# Designing a nanobody against Candida MGT1

This site on MGT1 poses a problem of mixed chemistry: charged and hydrophobic side chains sit together on a helical surface, flanked by strands and a polar loop. A binder must cover the greasy groups while finding partners for any polar ones it buries.

Target sequence: MKQQVLYYKIVENKPFNALLVLDEIGKIYYASIGKNSNAFREQLVNDFKPLKDYQLRPVSTLNHNSAIEEEILKFMKVLKDPSTSQEFEIEFIFGTNLQRKVWNKLLEIPKGQVKTYGDIANELGMKVGSSRAIGNCIGANRIAIIIPCHRVLGFNKKINGYRFGVDAKEYLLKHELGNSYDEFVK

Starting nanobody: EVQLVESGGGLVQPGGSLRLSCAASGFTSSNILMAWFRQAPGKEREFVAESFPGLEPDYGASVVGRFTMSRDDSKNTVYLQMNSLRAEDTAVYYCAANGGSSDSDSFEYWGQGTLVTVSS

Backbone model:
Amino acid sequence: MKQQVLYYKIVENKPFNALLVLDEIGKIYYASIGKNSNAFREQLVNDFKPLKDYQLRPVSTLNHNSAIEEEILKFMKVLKDPSTSQEFEIEFIFGTNLQRKVWNKLLEIPKGQVKTYGDIANELGMKVGSSRAIGNCIGANRIAIIIPCHRVLGFNKKINGYRFGVDAKEYLLKHELGNSYDEFVK
Amino acid sequence: EVQLVESGGGLVQPGGSLRLSCAASGFTSSNILMAWFRQAPGKEREFVAESFPGLEPDYGASVVGRFTMSRDDSKNTVYLQMNSLRAEDTAVYYCAANGGSSDSDSFEYWGQGTLVTVSS
Repeated sequence: MKQQVLYYKIVENKPFNALLVLDEIGKIYYASIGKNSNAFREQLVNDFKPLKDYQLRPVSTLNHNSAIEEEILKFMKVLKDPSTSQEFEIEFIFGTNLQRKVWNKLLEIPKGQVKTYGDIANELGMKVGSSRAIGNCIGANRIAIIIPCHRVLGFNKKINGYRFGVDAKEYLLKHELGNSYDEFVK
Repeated sequence: EVQLVESGGGLVQPGGSLRLSCAASGFTSSNILMAWFRQAPGKEREFVAESFPGLEPDYGASVVGRFTMSRDDSKNTVYLQMNSLRAEDTAVYYCAANGGSSDSDSFEYWGQGTLVTVSS
């Protein structure tokens, strides 16, 4: 019956803009990055349309909210310098049971490390050949950066894809790996 | 060719109401970010409101609670209902649009403007 109100903010930034969806205490439910801010509005509509328990409003409809403002600033600090460490509280409102298991496993990958789709499948106890299923789950990530799907590569160690754009994945990895980038990413 | 045509401006007393319209044509999609801006004499242009299909409108701090933006997607038209008008609301009101064909979040298309005068 009652819908939970979530608040969204589009933040212009170079090299990538951000879209965040938060509750009134600053817990993050959704995050996207990209160069085209207009695409974020369509993403919001498409992703939230089927979610009947939630209502979206702009952050500006709040009369000033320091918890939301602080979390947005923390996220933007990480986006501006991905080597920065920050802690976030998140809530999963998307995803199947398998997708959420995969995303929780991704949260264990520390900054400065990468894994393969096969590594994730093995750590979840899945059969050999499950890399495509893992890739599909990773591609469904709705919380950019914080759920570090950019830290997962194919067995060839190339950047093959990323929900938020391969240029963003390259950017995040270059900053997180620093001088070690060329050792891990082909 | 994209065109935006504002209408509904005029003279109104303080505390009164006025409804502006902006008809958009020439877009290939209904998923259009539409906005209202205003510019008072001697001042910089100020954001008033914006609307995207399927999302709630967003408002500038100076007008929130008094102005309501709405849209009729079947006509590609947006409206600005202005209530509790004040002298400081006197300005030329502009309709603007971004059709989503650019990587920029800036507004590409602008109407000619419609004058709203709130006389004391």

All structures and binding effects here are computed, with no experimental measurement behind them. Numbering is sequential along each chain, without an antibody scheme.

Initially, the nanobody's Leu33, Glu50, Phe52, Leu55 and Asp105 surround target Arg41. Each mutant is built on and compared with the working design, the best so far. Mutations are always in the nanobody and carry forward only where stated.

## N98D + D105G

What does moving a negative charge within CDR3 do?

Prediction: N98D + D105G ranks worse. Asp98 keeps the hydrogen bond to target Asn38 and adds packing. Gly105 removes an acid near target Glu12 but also the salt bridge to Arg41, possibly a poor trade.

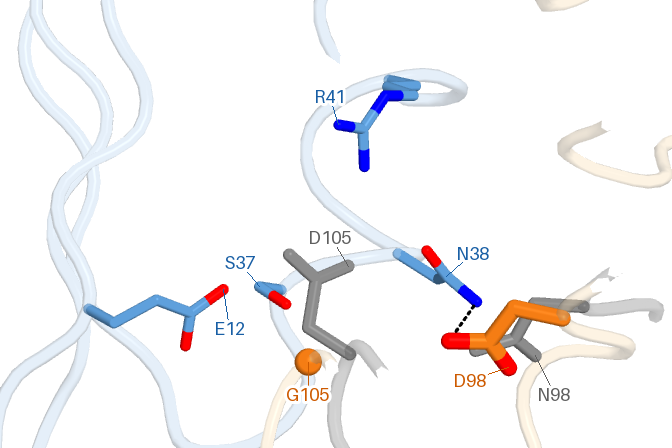
N98D + D105G near target Glu12, Asn38 and Arg41, with old side chains gray, new ones orange and target residues blue. In every panel, a dashed line is a polar contact in that particular model; the text goes by what most predictions agree on, which may be fewer bonds.

## G100Y + D105L

How does a more hydrophobic CDR3 fare?

Prediction: G100Y + D105L is expected to bind worse. Tyr100 hydrogen-bonds to target Glu42, and Leu105 rests against Glu12 and Ser37. These gains apparently fail to replace the bridge to Arg41.

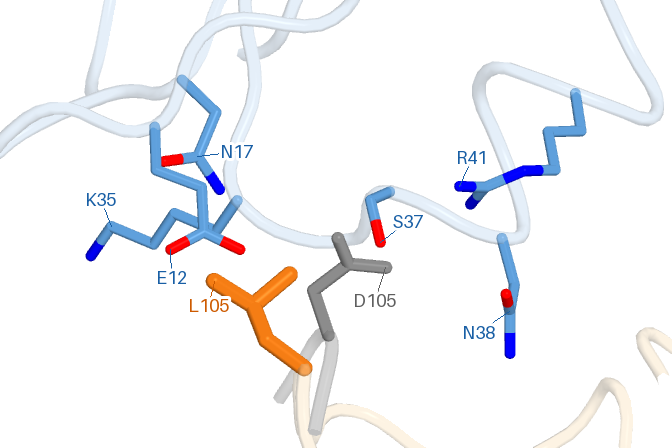
D105L near target Glu12, Ser37 and Arg41.

## L55Y + S104K

What about a ring in CDR2 and a lysine in CDR3?

Prediction: L55Y + S104K is severely damaging in the model, which finds no reliable pose. Leu55 lay against target Arg41, Leu44 and Val45, where tyrosine may be too bulky. Ser104 only grazed Asn38.

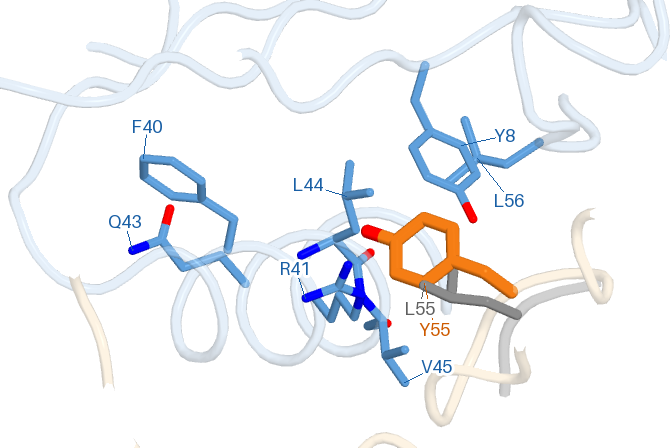
L55Y overlaid on the earlier pose, near target Arg41, Leu44 and Val45.

## L33Y + D105S

What do hydroxyl groups in CDR1 and CDR3 bring?

Prediction: L33Y + D105S is computed to weaken binding. Tyr33 keeps leucine's packing on target Arg41 and adds a hydrogen bond, while Ser105 bonds to Glu12. These neutral contacts may not compensate for the missing salt bridge.

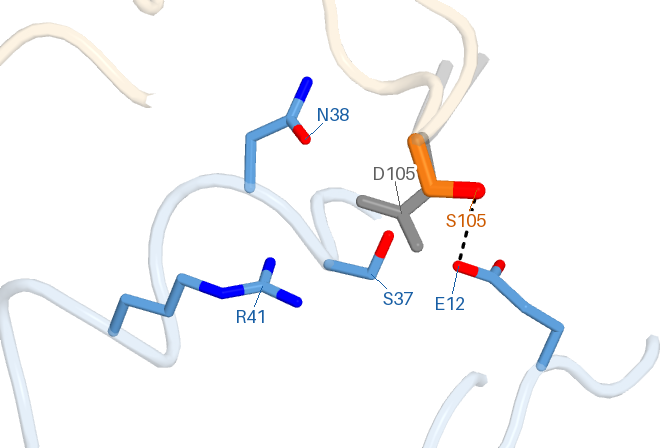
D105S near target Glu12 and Arg41.

## L55P + D58E

How does CDR2 respond to proline and a longer acid?

Prediction: L55P + D58E ranks far worse, with no dependable placement. Proline may distort the loop and cover less of the target helix than leucine. Asp58 had contacted target Pro58 and Ser60.

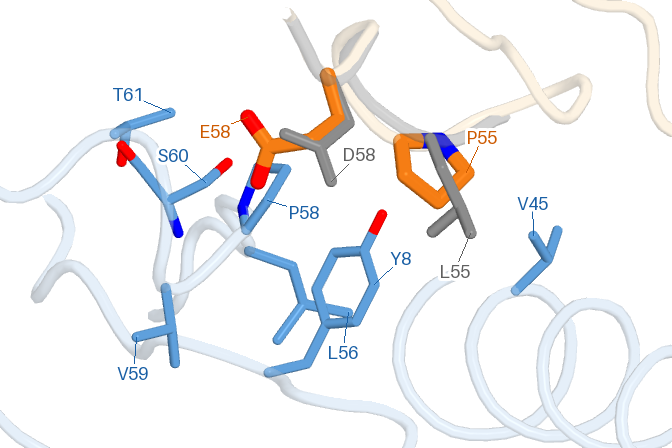
L55P + D58E overlaid on the earlier pose, near target Val45, Pro58 and Ser60.

## L55I + S102T

What happens with two beta-branched side chains?

Prediction: L55I + S102T is predicted to bind much more weakly, and its pose is uncertain. Isoleucine branches closer to the backbone than leucine, perhaps spoiling the fit against target Leu44 and Val45. Ser102 merely brushed Asn36 and Asn38.

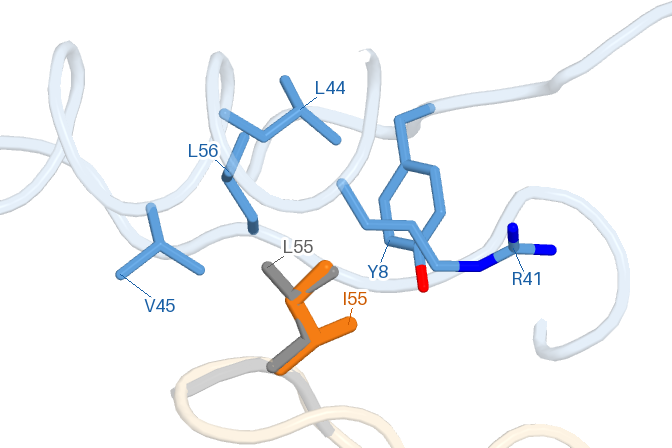
L55I overlaid on the earlier pose, near target Leu44 and Val45.

## G54L + L55R

What follows from added bulk and charge in CDR2?

Prediction: G54L + L55R ranks much worse, leaving no trustworthy pose. Arginine would put positive charge beside target Arg41, while Leu54 might crowd Val45, which glycine scarcely reached.

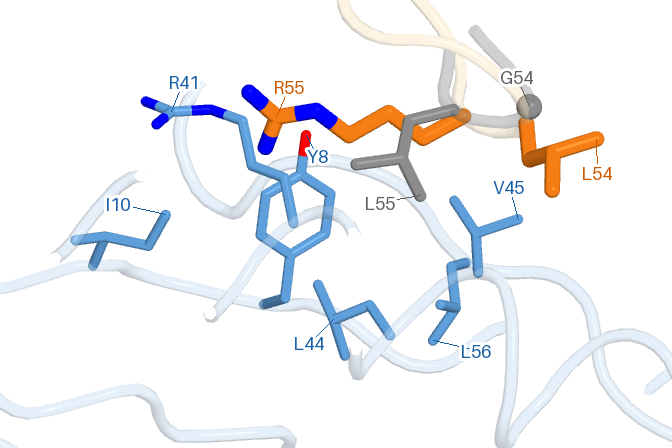
G54L + L55R overlaid on the earlier pose, near target Arg41 and Val45.

## L55I + D103N

How does Ile55 fare with a neutralized CDR3 acid?

Prediction: L55I + D103N is predicted to be very damaging, again without a reliable pose. Asp103 only skimmed target Lys35, Asn36 and Ser37. The mutation shared with L55I + S102T is the likelier cause.

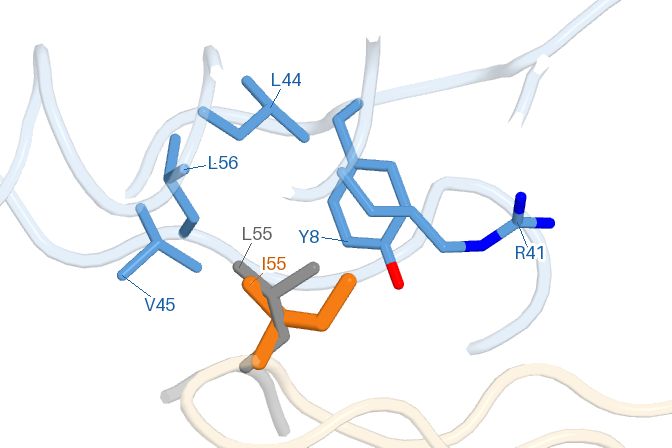
L55I near target Arg41, Leu44 and Val45.

## F52K + P53I

What if CDR2 exchanges its ring residues for lysine and isoleucine?

Prediction: F52K + P53I is expected to bind far worse, and cannot be placed convincingly. Phe52 covered target Arg41, Glu42 and Val45 with a flat face that lysine lacks. Pro53 hardly met Val45 but may shape the loop.

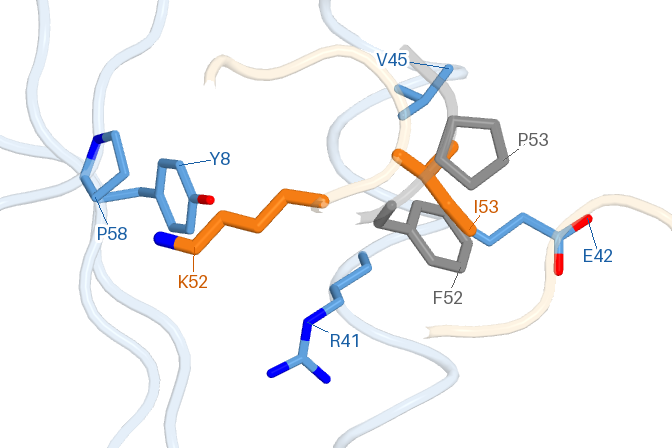
F52K + P53I overlaid on the earlier pose, near target Arg41, Glu42 and Val45.

## D58E + G100Y

How do these CDR2 and CDR3 mutations behave together?

Prediction: D58E + G100Y is tolerated in the model, ranking about level. Glu58 preserves aspartate's contacts with target Pro58 and Ser60, and Tyr100, like glycine, only grazes Asn36. This points toward Pro55 and Leu105 as the earlier liabilities.

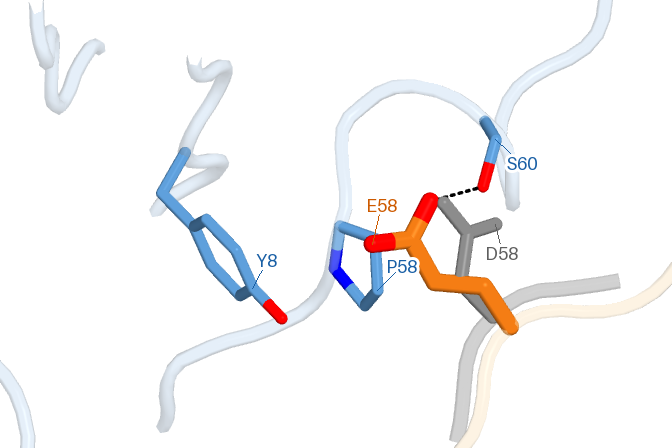
D58E near target Pro58 and Ser60.

## L55M + D103Y

What about methionine in CDR2 and tyrosine in CDR3?

Prediction: L55M + D103Y ranks far worse, with no credible pose. Flexible methionine may not reproduce leucine's fit on the target helix, though the bulk of Tyr103 could also contribute.

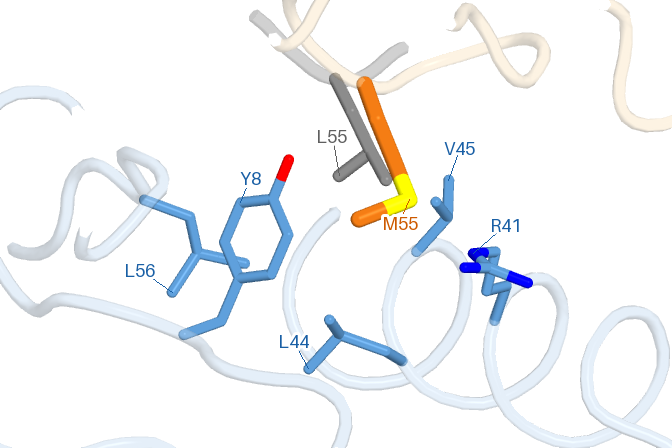
L55M near target Arg41, Leu44 and Val45.

## G54A + D58I

What does extra hydrocarbon do for CDR2?

Prediction: G54A + D58I leaves expected binding about unchanged. Ala54 gains packing on target Val45, and Ile58 holds Pro58 without bonding to Ser60. Nanobody Asn31 loses its bond to target Glu42, and Leu55 its contact with Leu44, perhaps offsetting the gain.

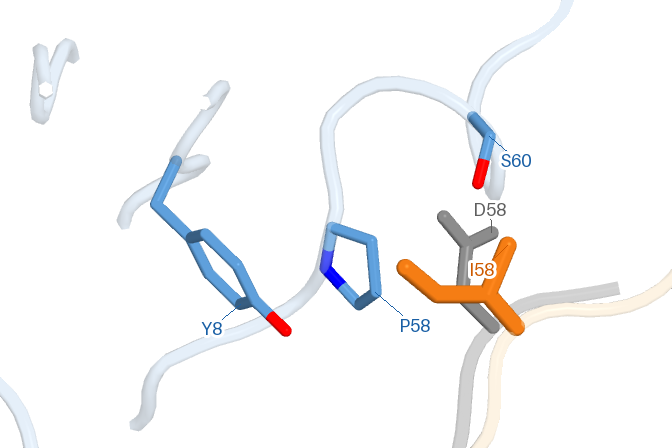
D58I near target Pro58 and Ser60.

## L33F + D105G

What comes of enlarging CDR1 while trimming CDR3?

Prediction: L33F + D105G is predicted to weaken binding greatly. Phe33 still lies against target Arg41, but Gly105 swaps the salt bridge for a backbone bond to Ser37. Nanobody Asn31 also releases target Glu42. Both losses may matter.

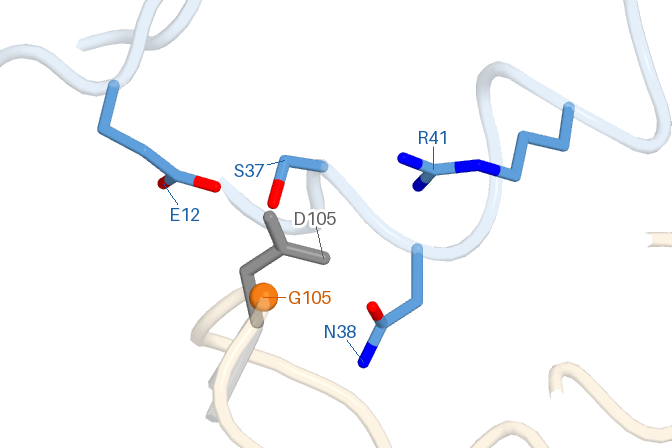
D105G near target Ser37 and Arg41.

## G100S + D103R

How do a hydroxyl and a charge reversal affect CDR3?

Prediction: G100S + D103R is predicted to bind better and becomes the working design. Both positions previously just brushed the target. Now Arg103 forms a salt bridge with target Glu12, while Ser100 and Gly99 make backbone hydrogen bonds to Arg41 and Asn38, respectively. Nanobody Asp105 leaves both target Glu12 and Arg41, so its bridge appears dispensable in this arrangement.

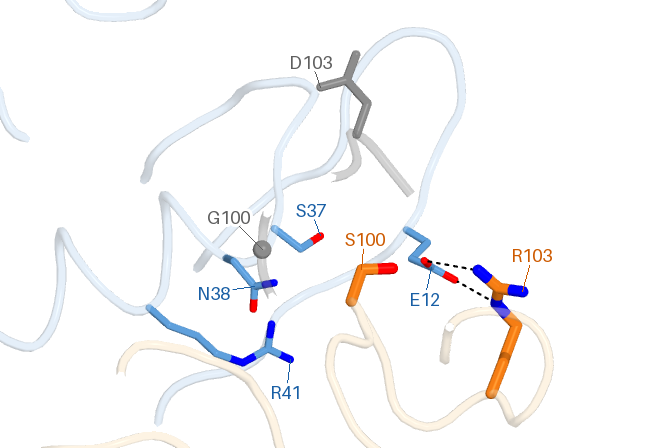
G100S + D103R near target Glu12 and Arg41, with the old binder overlaid on the new pose.

## I32V + R103D

What if CDR1 loses a methyl group and Asp103 returns?

Prediction: I32V + R103D ranks worse. The bridge to target Glu12 disappears, as do the backbone bonds from Gly99 and Ser100. Neither residue at position 32 steadily contacts the target, suggesting that Arg103 helps position CDR3, though an indirect effect of Val32 remains possible.

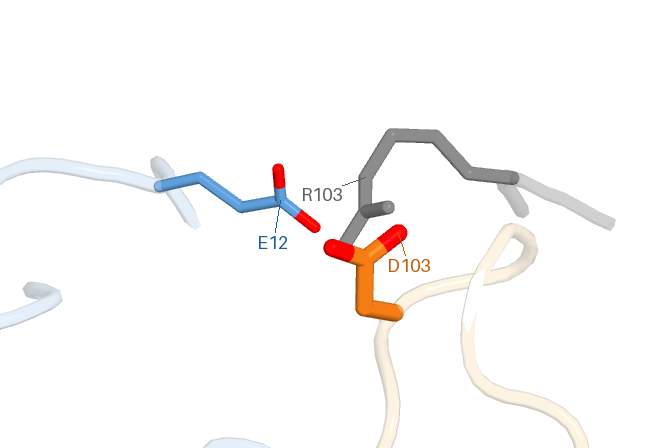
R103D near target Glu12, with the old binder overlaid on the new pose.

## F52E + L55M

How do an acid and methionine serve in CDR2?

Prediction: F52E + L55M is expected to bind far more weakly, with its pose unresolved. Glutamate could attract target Arg41, but would sit near Glu42 and sacrifice aromatic packing. Leu55's fit against Arg41 and Val45 is altered too.

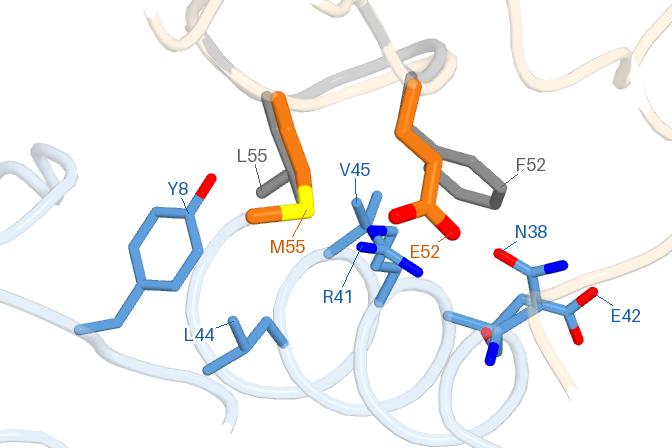
F52E + L55M overlaid on the earlier pose, near target Arg41, Glu42 and Val45.

## F52V + S100F

What does shifting phenylalanine from CDR2 to CDR3 do?

Prediction: F52V + S100F ranks much worse and yields no reliable complex. Valine probably covers too little of target Arg41 and Glu42, while Phe100 might disturb the backbone bond that Ser100 made to Arg41.

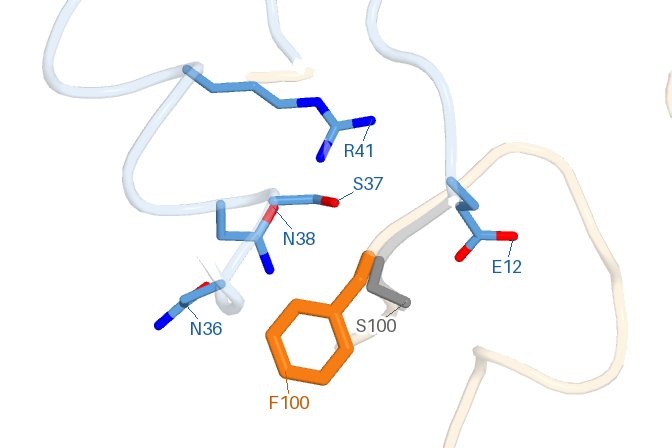
S100F overlaid on the earlier pose, near target Asn38 and Arg41.

## N98V + G99A

What about small hydrophobic residues early in CDR3?

Prediction: N98V + G99A is predicted to be advantageous and is carried forward. Asn98 no longer had a steady contact, and Gly99 bonded to target Asn38; both replacements only graze that residue. Ser100 trades its bond to target Arg41 for bonds to Glu42 and the Ala39 backbone. Leu55 reaches target Tyr8, and Arg103 loses its Glu12 bridge. The benefit may therefore come from reshaping the loop.

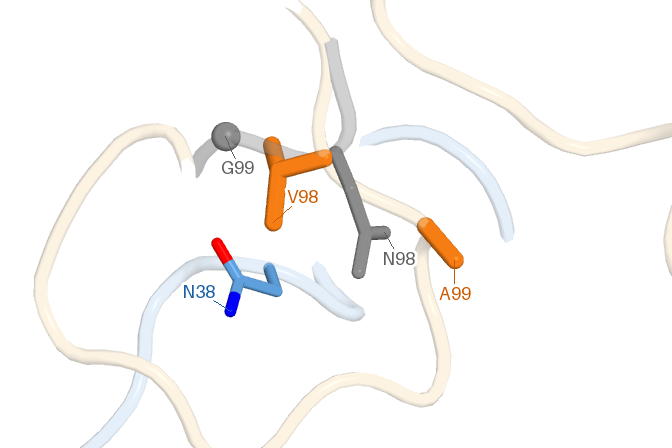
N98V + G99A near target Asn38, with the old binder overlaid on the new pose.

## What this target wants from a binder

The best design carries N98V + G99A + G100S + D103R. It ranks far better than the start, with a confidently predicted interface.

Final nanobody: EVQLVESGGGLVQPGGSLRLSCAASGFTSSNILMAWFRQAPGKEREFVAESFPGLEPDYGASVVGRFTMSRDDSKNTVYLQMNSLRAEDTAVYYCAAVASSSRSDSFEYWGQGTLVTVSS

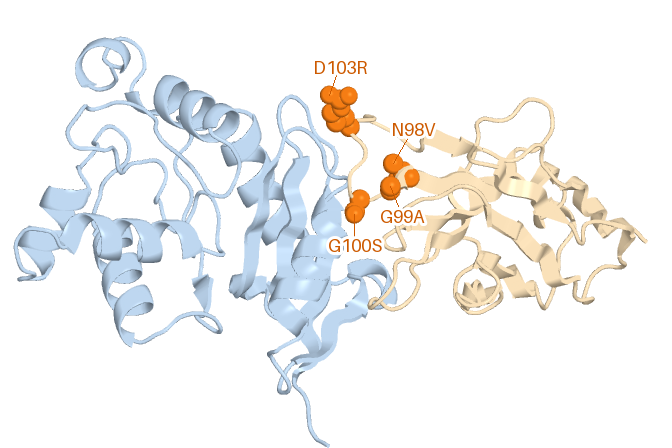
The final complex, with the target pale blue, the binder pale orange and mutated side chains as orange spheres.

The predictions favor a closely fitted hydrophobic core: aromatic Phe52 over target Arg41, Glu42 and Val45, and Leu55 against Tyr8, Arg41, Leu44 and Val45. Every mutant altering either position ranks far worse, although each carries a second mutation.

Around this core, they favor keeping Leu33 and acidic Glu50 against target Arg41, polar Asn31 at Glu42, and acidic Glu56 at Arg57. Nanobody position 58 appears more permissive, accommodating glutamate or isoleucine beside target Pro58.

In CDR3, the predictions favor small hydrophobic residues at 98 and 99, serine at 100 bonding to target Ala39 and Glu42, and arginine over aspartate at 103. Nanobody residues 102 to 104 hold target Asn36 and Asn38 through backbone hydrogen bonds.

They argue against replacing Phe52 or Leu55, even conservatively at 55, and against removing Asp105 while it bridges to target Arg41.